Scientist: This site mixes exposed aromatic and aliphatic side chains with charged ones, so a binder must cover greasy patches while accommodating the charges beside them. The target is a flavodoxin-like fold domain-containing protein from Cetobacterium.

Its sequence is: MEILVIATHPNIKESRVNKVWIETLKKENNVTVRFLDEIYREDKKINVEKEKDFLEKSERVVFQFPFYWYSMPALMREYFDSVLQFGWAYGPKGDALKGKEFLVALSVGAPEYSYMGGSYNNFTITELLRPLEATANAVQMTYLPYFALFDIPRLSDEEIEESAKKYIKHINNEDINHRKFLERLKKENQESSFIDL

The starting minibinder, of 91 residues, is: SKFEGMSPEDVDPADFMRDMLRQLISKMDEKAKELGLNPSKLSEVIAYMEEIMKELLEDEVYRKLLDNFFFSEDDLDELIEVAAKYYLKKQ

In silico complex, binder last:
């Protein structure tokens, strides 16, 4: 499975998590990393045709960013605005991303329990990611379960290293696409006299 | 539950889905024995499994995992249908 990671971080020198995650991702043979802040820092203009080419070659796209102000950093917003073009990603004949998988990977400063009704942040991560789910649907991609690391200021370096292993495991998991998993089980049930769940 | 005390990121979604399927099938078999039922129609089994799903979702651990994995109402309907077809095939 070919995985593309589009990563942004406005403060790359200050993030232990971003550094560890990107270093770990680059060791994976099936993973291509586009760290936008390094690629476009001096140019300040996203090369739309080149980014389209990376997207077309991938089966699963991971959008990795720190969860700031309940959303993505500005450079990730610019990526979506400039790369997901009418007539290519959506609109008439805009099916270039159809059936590809969409996964959000977050680094979060606050603890997980603060993302629920009545808590400091008052909304779940799921609720706060609805605009991204809507984006995936609009470009006919399959929205997958997000990956998130919470409470980062309290984490040891060992916990951050362990998170990178969990992150790699999550993005490589073929079964987080629920519909494909259930379709596979239906096919197995039709083809076999003995089915072991 | 098998997932009690685990953070959602430590749970494999496929393991969770398989556990849900096993629970639906097992509890359907229990209900059939207790009530003397022998349902042969998919729609009948689905209706019973919808009630069983409601009971399973009283477990807070299951609800949190479903929310974290972005299970839609359509996904839950599909899960029930898969379980019902498995149940009938084993009859």
């Amino acid at each position: 499975m070919e995985i593309l990671v589009i990563a942004t971080h406005p403060n790359i020198k200050e993030s232990r998590v971003n550094k560890v995650w990107i270093e770990t991702l680059k060791k994976e043979n099936n993973v291509t990393v586009r760290f936008l802040d390094e690629i476009y820092r001096e140019d300040k203009k996203i090369n739309v045709e080149k980014e389209k080419d990376f997207l077309e070659k991938s089966e699963r796209v991971v959008f990795q960013f720190p969860f700031y102000w309940y959303s993505m950093p500005a450079l990730m917003r610019e990526y979506f605005d400039s790369v997901l073009q009418f007539g290519w990603a959506y609109g008439p004949k805009g099916d270039a991303l159809k059936g590809k998988e969409f996964l959000v990977a977050l680094s979060v400063g606050a603890p997980e329990y603060s993302y629920m009704g009545g808590s400091y942040n008052n909304f779940t991560i799921t609720e706060l990611l609805r605009p991204l789910e809507a984006t995936a649907n609009a470009v006919q991609m399959t929205y997958l379960p997000y990956f998130a690391l919470f409470d980062i200021p309290r984490l040891s370096d060992e916990e951050i290293e362990e998170s990178a292993k969990k992150y790699i495991k999550h993005i490589n998991n073929e079964d987080i696409n629920h519909r494909k998993f259930l379709e596979r089980l239906k096919k197995e049930n039709q083809e076999s006299s003995f089915i072991d769940l | 539950s098998k997932f009690e005390g685990m953070s959602p990121e430590d749970v494999d979604p496929a393991d969770f889905m398989r556990d849900m399927l096993r629970q639906l099938i097992s509890k359907m078999d229990e209900k059939a024995k207790e009530l003397g039922l022998n349902p042969s129609k998919l729609s009948e089994v689905i209706a019973y499994m919808e009630e069983i799903m409601k009971e399973l979702l009283e477990d807070e651990v299951y609800r949190k995992l479903l929310d974290n994995f972005f299970f839609s109402e359509d996904d839950l309907d599909e899960l029930i249908e898969v379980a019902a077809k498995y149940y009938l095939k084993k009859q």

Colleague: Every structure and every effect on binding we discuss is computed by a predictive model, not measured. Each round mutates the parent sequence, meaning the best design so far.

Scientist: What does N68Y do in the binder's third helix?

Colleague: Predicted affinity increases, and Tyr68 joins the parent sequence. Asn68 only grazes target Pro145 and Tyr146, whereas tyrosine rests against both and hydrogen-bonds to the Tyr146 backbone. A ring with a polar tip seems to suit this loop, which offers both nonpolar surface and accessible backbone.

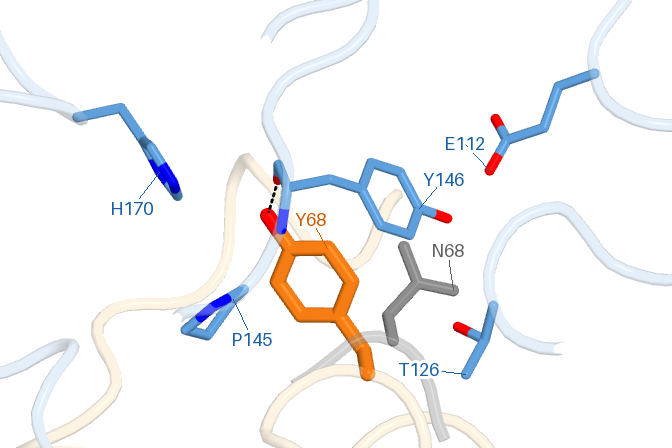
N68Y, with the old side chain gray, the new one orange and target residues blue, including Pro145 and Tyr146. Each close-up shows one of several predicted models, with close polar atoms joined by dashes; a bond that most other predictions lack is treated as absent in the text.

Scientist: And E9F, in the loop before the first helix?

Colleague: Predicted affinity holds about level, so the parent keeps Glu9. Phenylalanine removes a negative charge near target Glu112 and contacts target Tyr146, Phe147, Ala148 and Phe150. That looks favorable, and the contacts don't explain the lack of gain.

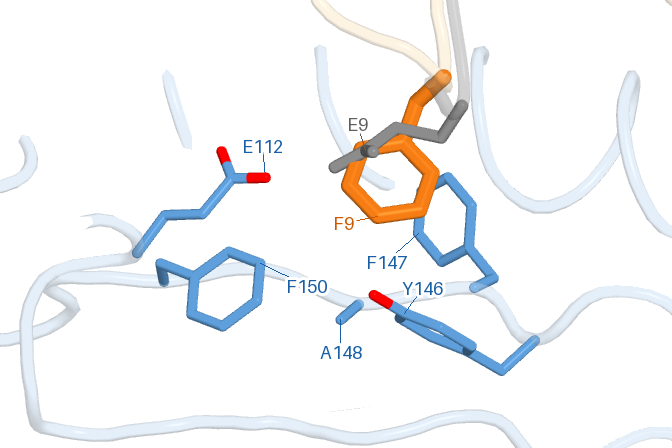
E9F with target Glu112, Tyr146, Phe147, Ala148 and Phe150.

Scientist: How does R18M fare in the first helix?

Colleague: The prediction hardly moves, and Arg18 stays. Arginine already leans on target Phe181. Methionine also reaches target Leu185 and Leu197, but that extra nonpolar contact brings no evident benefit.

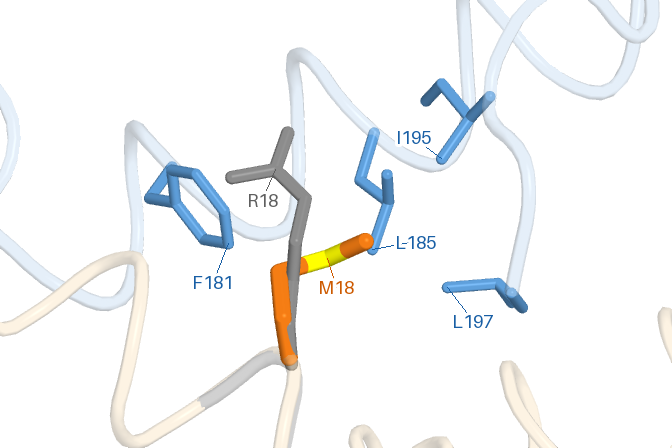
R18M with target Phe181, Leu185, Ile195 and Leu197.

Scientist: What about F69L in the third helix?

Colleague: It roughly ties in the prediction, so Phe69 remains. Leucine keeps the backbone hydrogen bond to target His178 but gives up contact with target Pro145. Binder Tyr68 also loses its Pro145 contact and its hydrogen bond, which suggests that bond alone doesn't account for tyrosine's advantage.

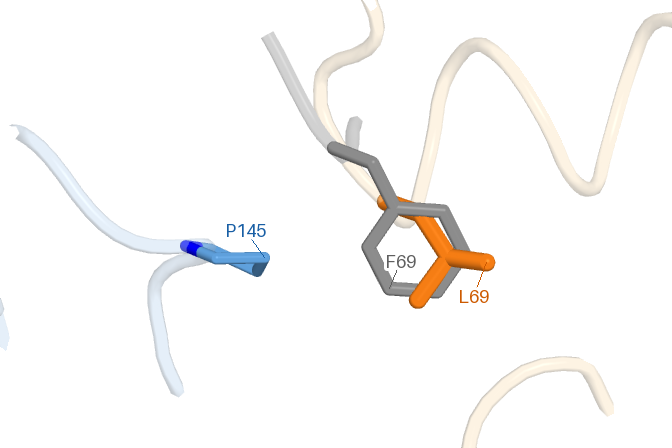
F69L beside target Pro145.

Scientist: And D67E, in the same helix?

Colleague: Predicted affinity is essentially unchanged, and the parent retains Asp67. Both acids touch target Thr126. The longer glutamate loses the salt bridge to target Arg130 and approaches the like charge of target Glu127, while binder Phe70 gains contact with target Pro145. These shifts may be minor or may cancel.

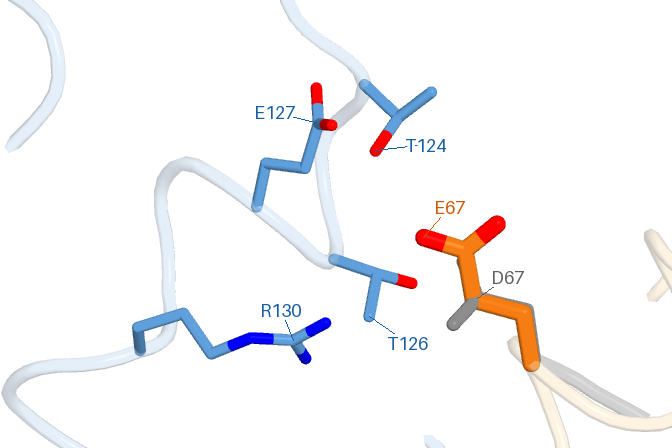
D67E with target Thr126, Glu127 and Arg130.

Scientist: What happens with K85L in the fourth helix?

Colleague: It comes out ahead in the prediction and is carried forward. Lys85 scarcely reaches target Asn189, while leucine lies against target Lys186. Binder Glu81 gains a salt bridge to that lysine, and binder Leu79 and Tyr86 gain contacts with target Leu182 and Leu185, respectively. Leucine plausibly covers the lysine's hydrocarbon stem without bringing another positive charge.

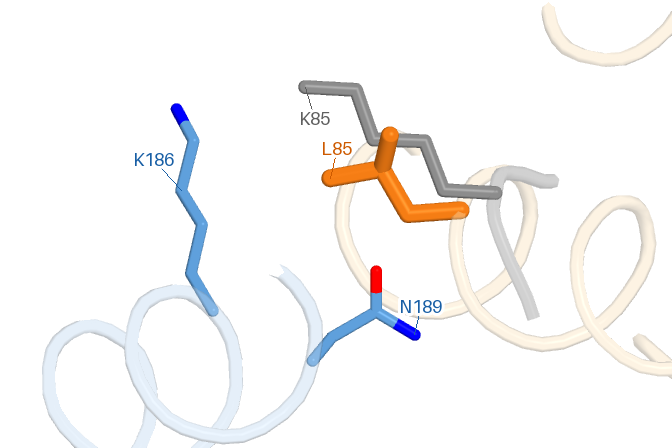
K85L with target Lys186 and Asn189.

Scientist: What does A14V do in the first helix?

Colleague: Predicted affinity falls, so Ala14 stays. Either residue contacts target Asp175 and Phe181, but with valine, binder Pro13 loses its contact with Asp175. The branched side chain may crowd a close fit, and it also favors helices less than alanine does.

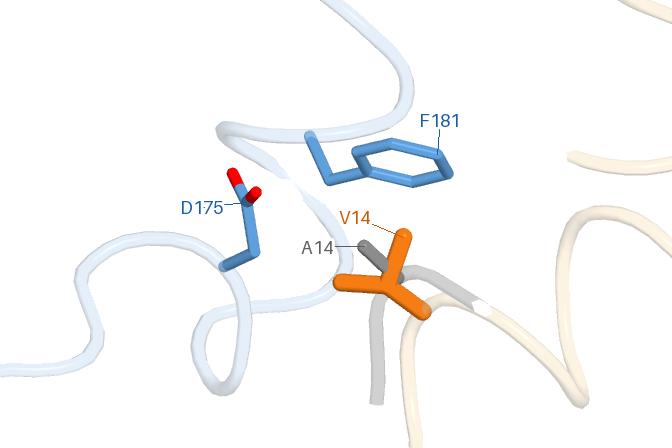
A14V with target Asp175 and Phe181.

Scientist: And E78F in the fourth helix?

Colleague: Predicted affinity rises, and Phe78 enters the parent sequence. Glutamate touches target Leu182 and forms a salt bridge with target Lys186. Phenylalanine gives up the bridge but spreads across target Arg179, Leu182, Glu183 and Lys186. The stems of those charged residues probably make a nonpolar bed for the ring, while binder Glu81 still pairs with the lysine.

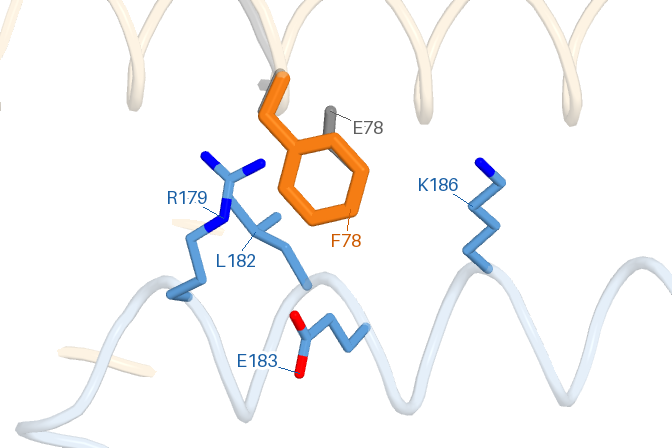
E78F with target Arg179, Leu182, Glu183 and Lys186.

Scientist: How about M17D in the first helix?

Colleague: The prediction is about even, and Met17 is retained. Methionine contacts target His178, Phe181 and Leu182. Aspartate keeps the first two and adds a hydrogen bond to His178, while binder Phe69 loses its backbone bond to that histidine. The new polar contact may offset the losses.

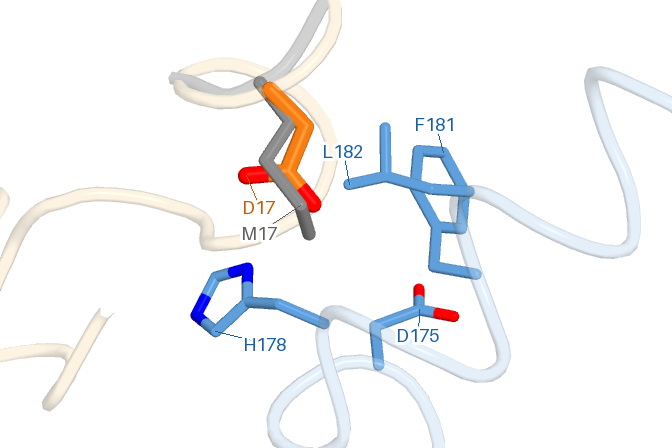
M17D with target His178, Phe181 and Leu182.

Scientist: What does L85Y give, back in the fourth helix?

Colleague: It comes out behind in the prediction, so Leu85 remains. Both side chains lie on target Lys186, leaving no clear explanation in the contacts. A compact aliphatic group may simply fit better than either lysine or a bulky ring.

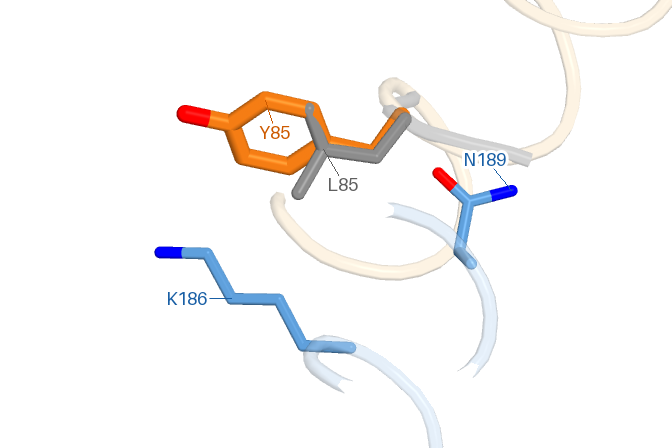
L85Y with target Lys186 and Asn189.

Scientist: And F70V, in the loop after the third helix?

Colleague: Predicted affinity increases sharply, making this the parent sequence. Phenylalanine touches target Thr126 and the stretch from Tyr143 to Tyr146. Valine keeps only Tyr143 and Pro145, but its backbone hydrogen-bonds to target His178. Elsewhere, binder Ser7 bonds to target Glu112, and binder Glu9 settles against target Tyr146 and Phe147. The smaller side chain may let the whole binder seat better.

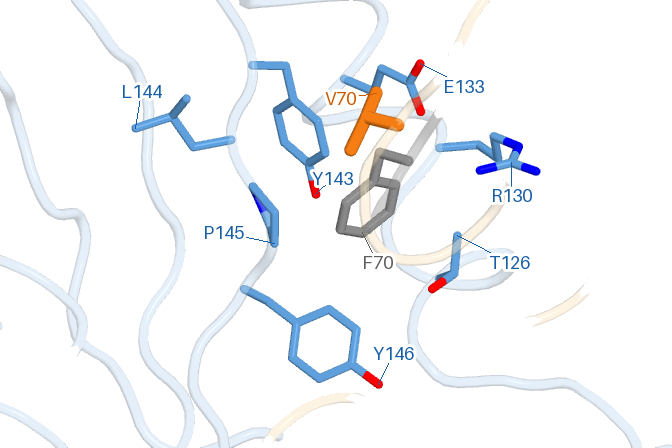
F70V with target Thr126, Tyr143, Leu144, Pro145 and Tyr146.

Scientist: What comes of R22I in the first helix?

Colleague: Predicted affinity stays much the same, and Arg22 is kept. Isoleucine preserves contact with target Leu197 but cannot make arginine's hydrogen bond to its backbone. That bond, at the end of the target chain, seems to contribute little.

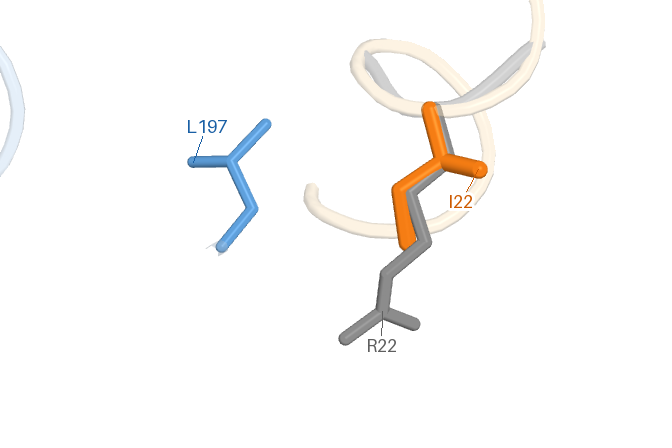
R22I beside target Leu197.

Scientist: And E9Q, in the binder's opening loop?

Colleague: This round is a near tie in the prediction, so Glu9 stays. In this parent, glutamate contacts target Tyr146, Phe147 and Ala148 and hydrogen-bonds to the Ala148 backbone. Glutamine keeps only the Ala148 interactions, suggesting that neither the charge nor the aromatic contacts are essential.

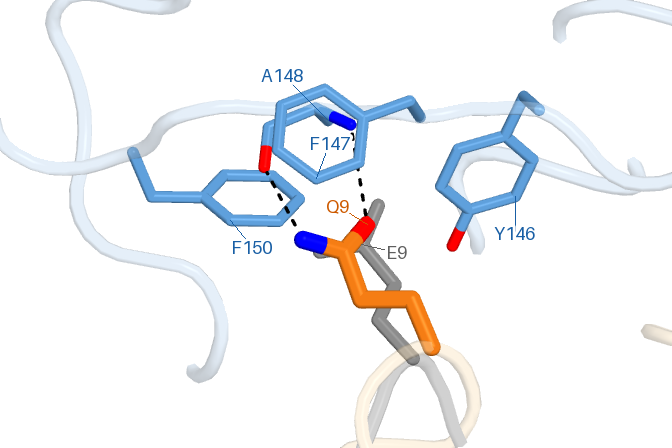
E9Q with target Tyr146, Phe147, Ala148 and Phe150.

Scientist: How does R22L compare in the first helix?

Colleague: There is no appreciable change in predicted affinity, and the parent stands. Leucine also touches target Leu197 without the hydrogen bond. Target His178 meanwhile trades a bond to the binder's Val70 backbone for one to binder Asp75. Position 22 appears tolerant.

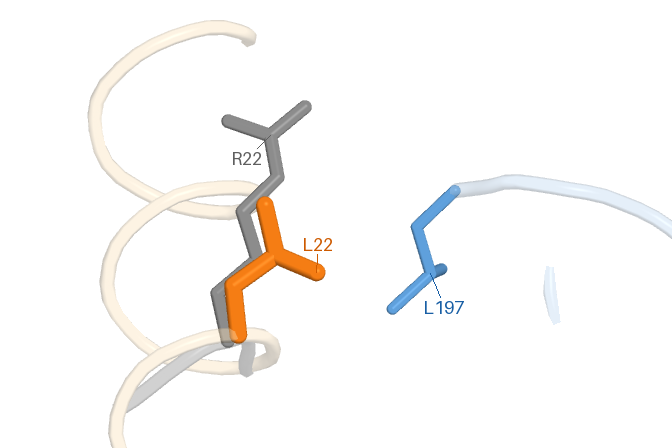
R22L beside target Leu197.

Scientist: What about Y68W in the third helix?

Colleague: Predicted affinity falls steeply, so Tyr68 is retained. Tryptophan still touches target Pro145 but loses both the packing and the hydrogen bond with target Tyr146. Binder Ser7 and Glu9 lose contacts too. The larger ring probably cannot sit where tyrosine does and disturbs the surrounding fit.

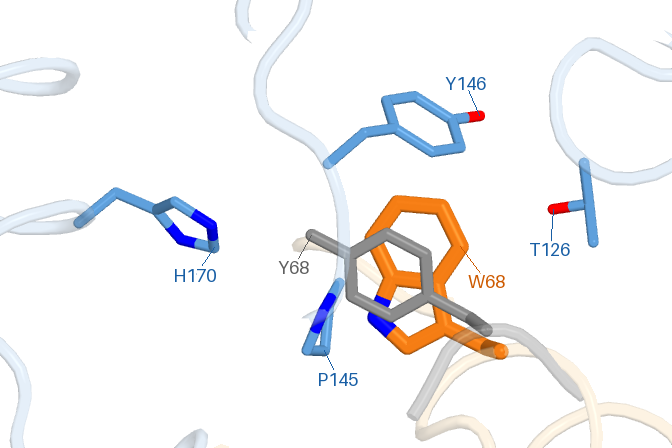
Y68W with target Thr126, Pro145, Tyr146 and His170.

Scientist: And P13H, at the start of the first helix?

Colleague: Predicted affinity decreases, and Pro13 stays. Histidine keeps proline's contacts with target Asp175 and Ile176, adding hydrogen bonds to the Asp175 backbone and target His178. However, binder Glu9 loses its bond to target Ala148 and its aromatic contacts, and sits near target Glu112. Proline's rigidity may help position the preceding loop.

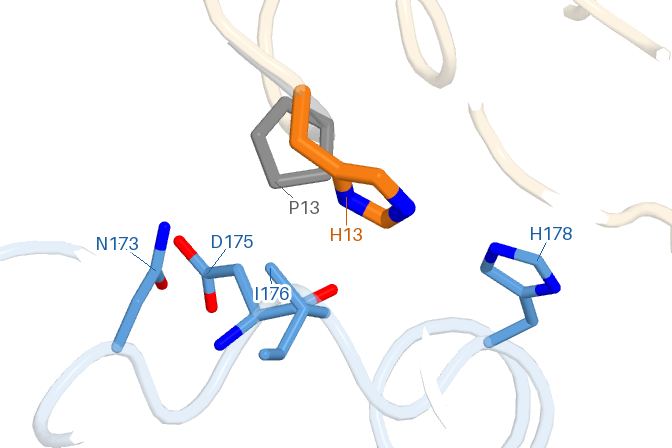
P13H with target Asp175, Ile176 and His178.

Scientist: Which design ranks highest overall?

Colleague: The one carrying N68Y, F70V, E78F and K85L. It comes out far ahead of the start in the prediction, with a confidently modelled interface.

Its sequence is: SKFEGMSPEDVDPADFMRDMLRQLISKMDEKAKELGLNPSKLSEVIAYMEEIMKELLEDEVYRKLLDYFVFSEDDLDFLIEVAALYYLKKQ

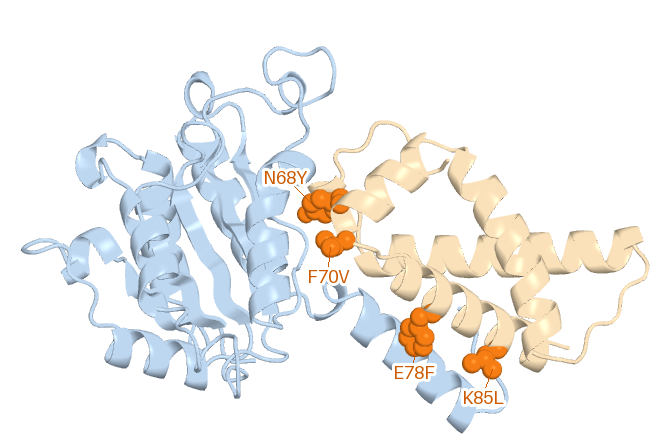
The whole final complex, with the target pale blue, the binder pale orange and side chains that differ from the start as orange spheres.

Scientist: So what does this target want from a binder?

Colleague: The predictions favor a close fit on two surfaces. At the target loop from Tyr143 to Tyr146, they prefer tyrosine at binder position 68, over asparagine or tryptophan, and compact valine over phenylalanine at 70. Along the target helix bearing Leu182 and Lys186, they prefer phenylalanine at binder position 78 and leucine at 85, with Glu81 nearby to pair with the lysine. Between these surfaces, the binder backbone at 69 and 70 hydrogen-bonds to target His178.

They also favor keeping binder Pro13 and Ala14 small against target Asp175, while binder positions 9, 17, 18, 22, 67 and 69 tolerate the substitutions tried. What they disfavor is extra bulk at 13, 14, 68, 70 and 85, even where the larger side chain touches more of the target.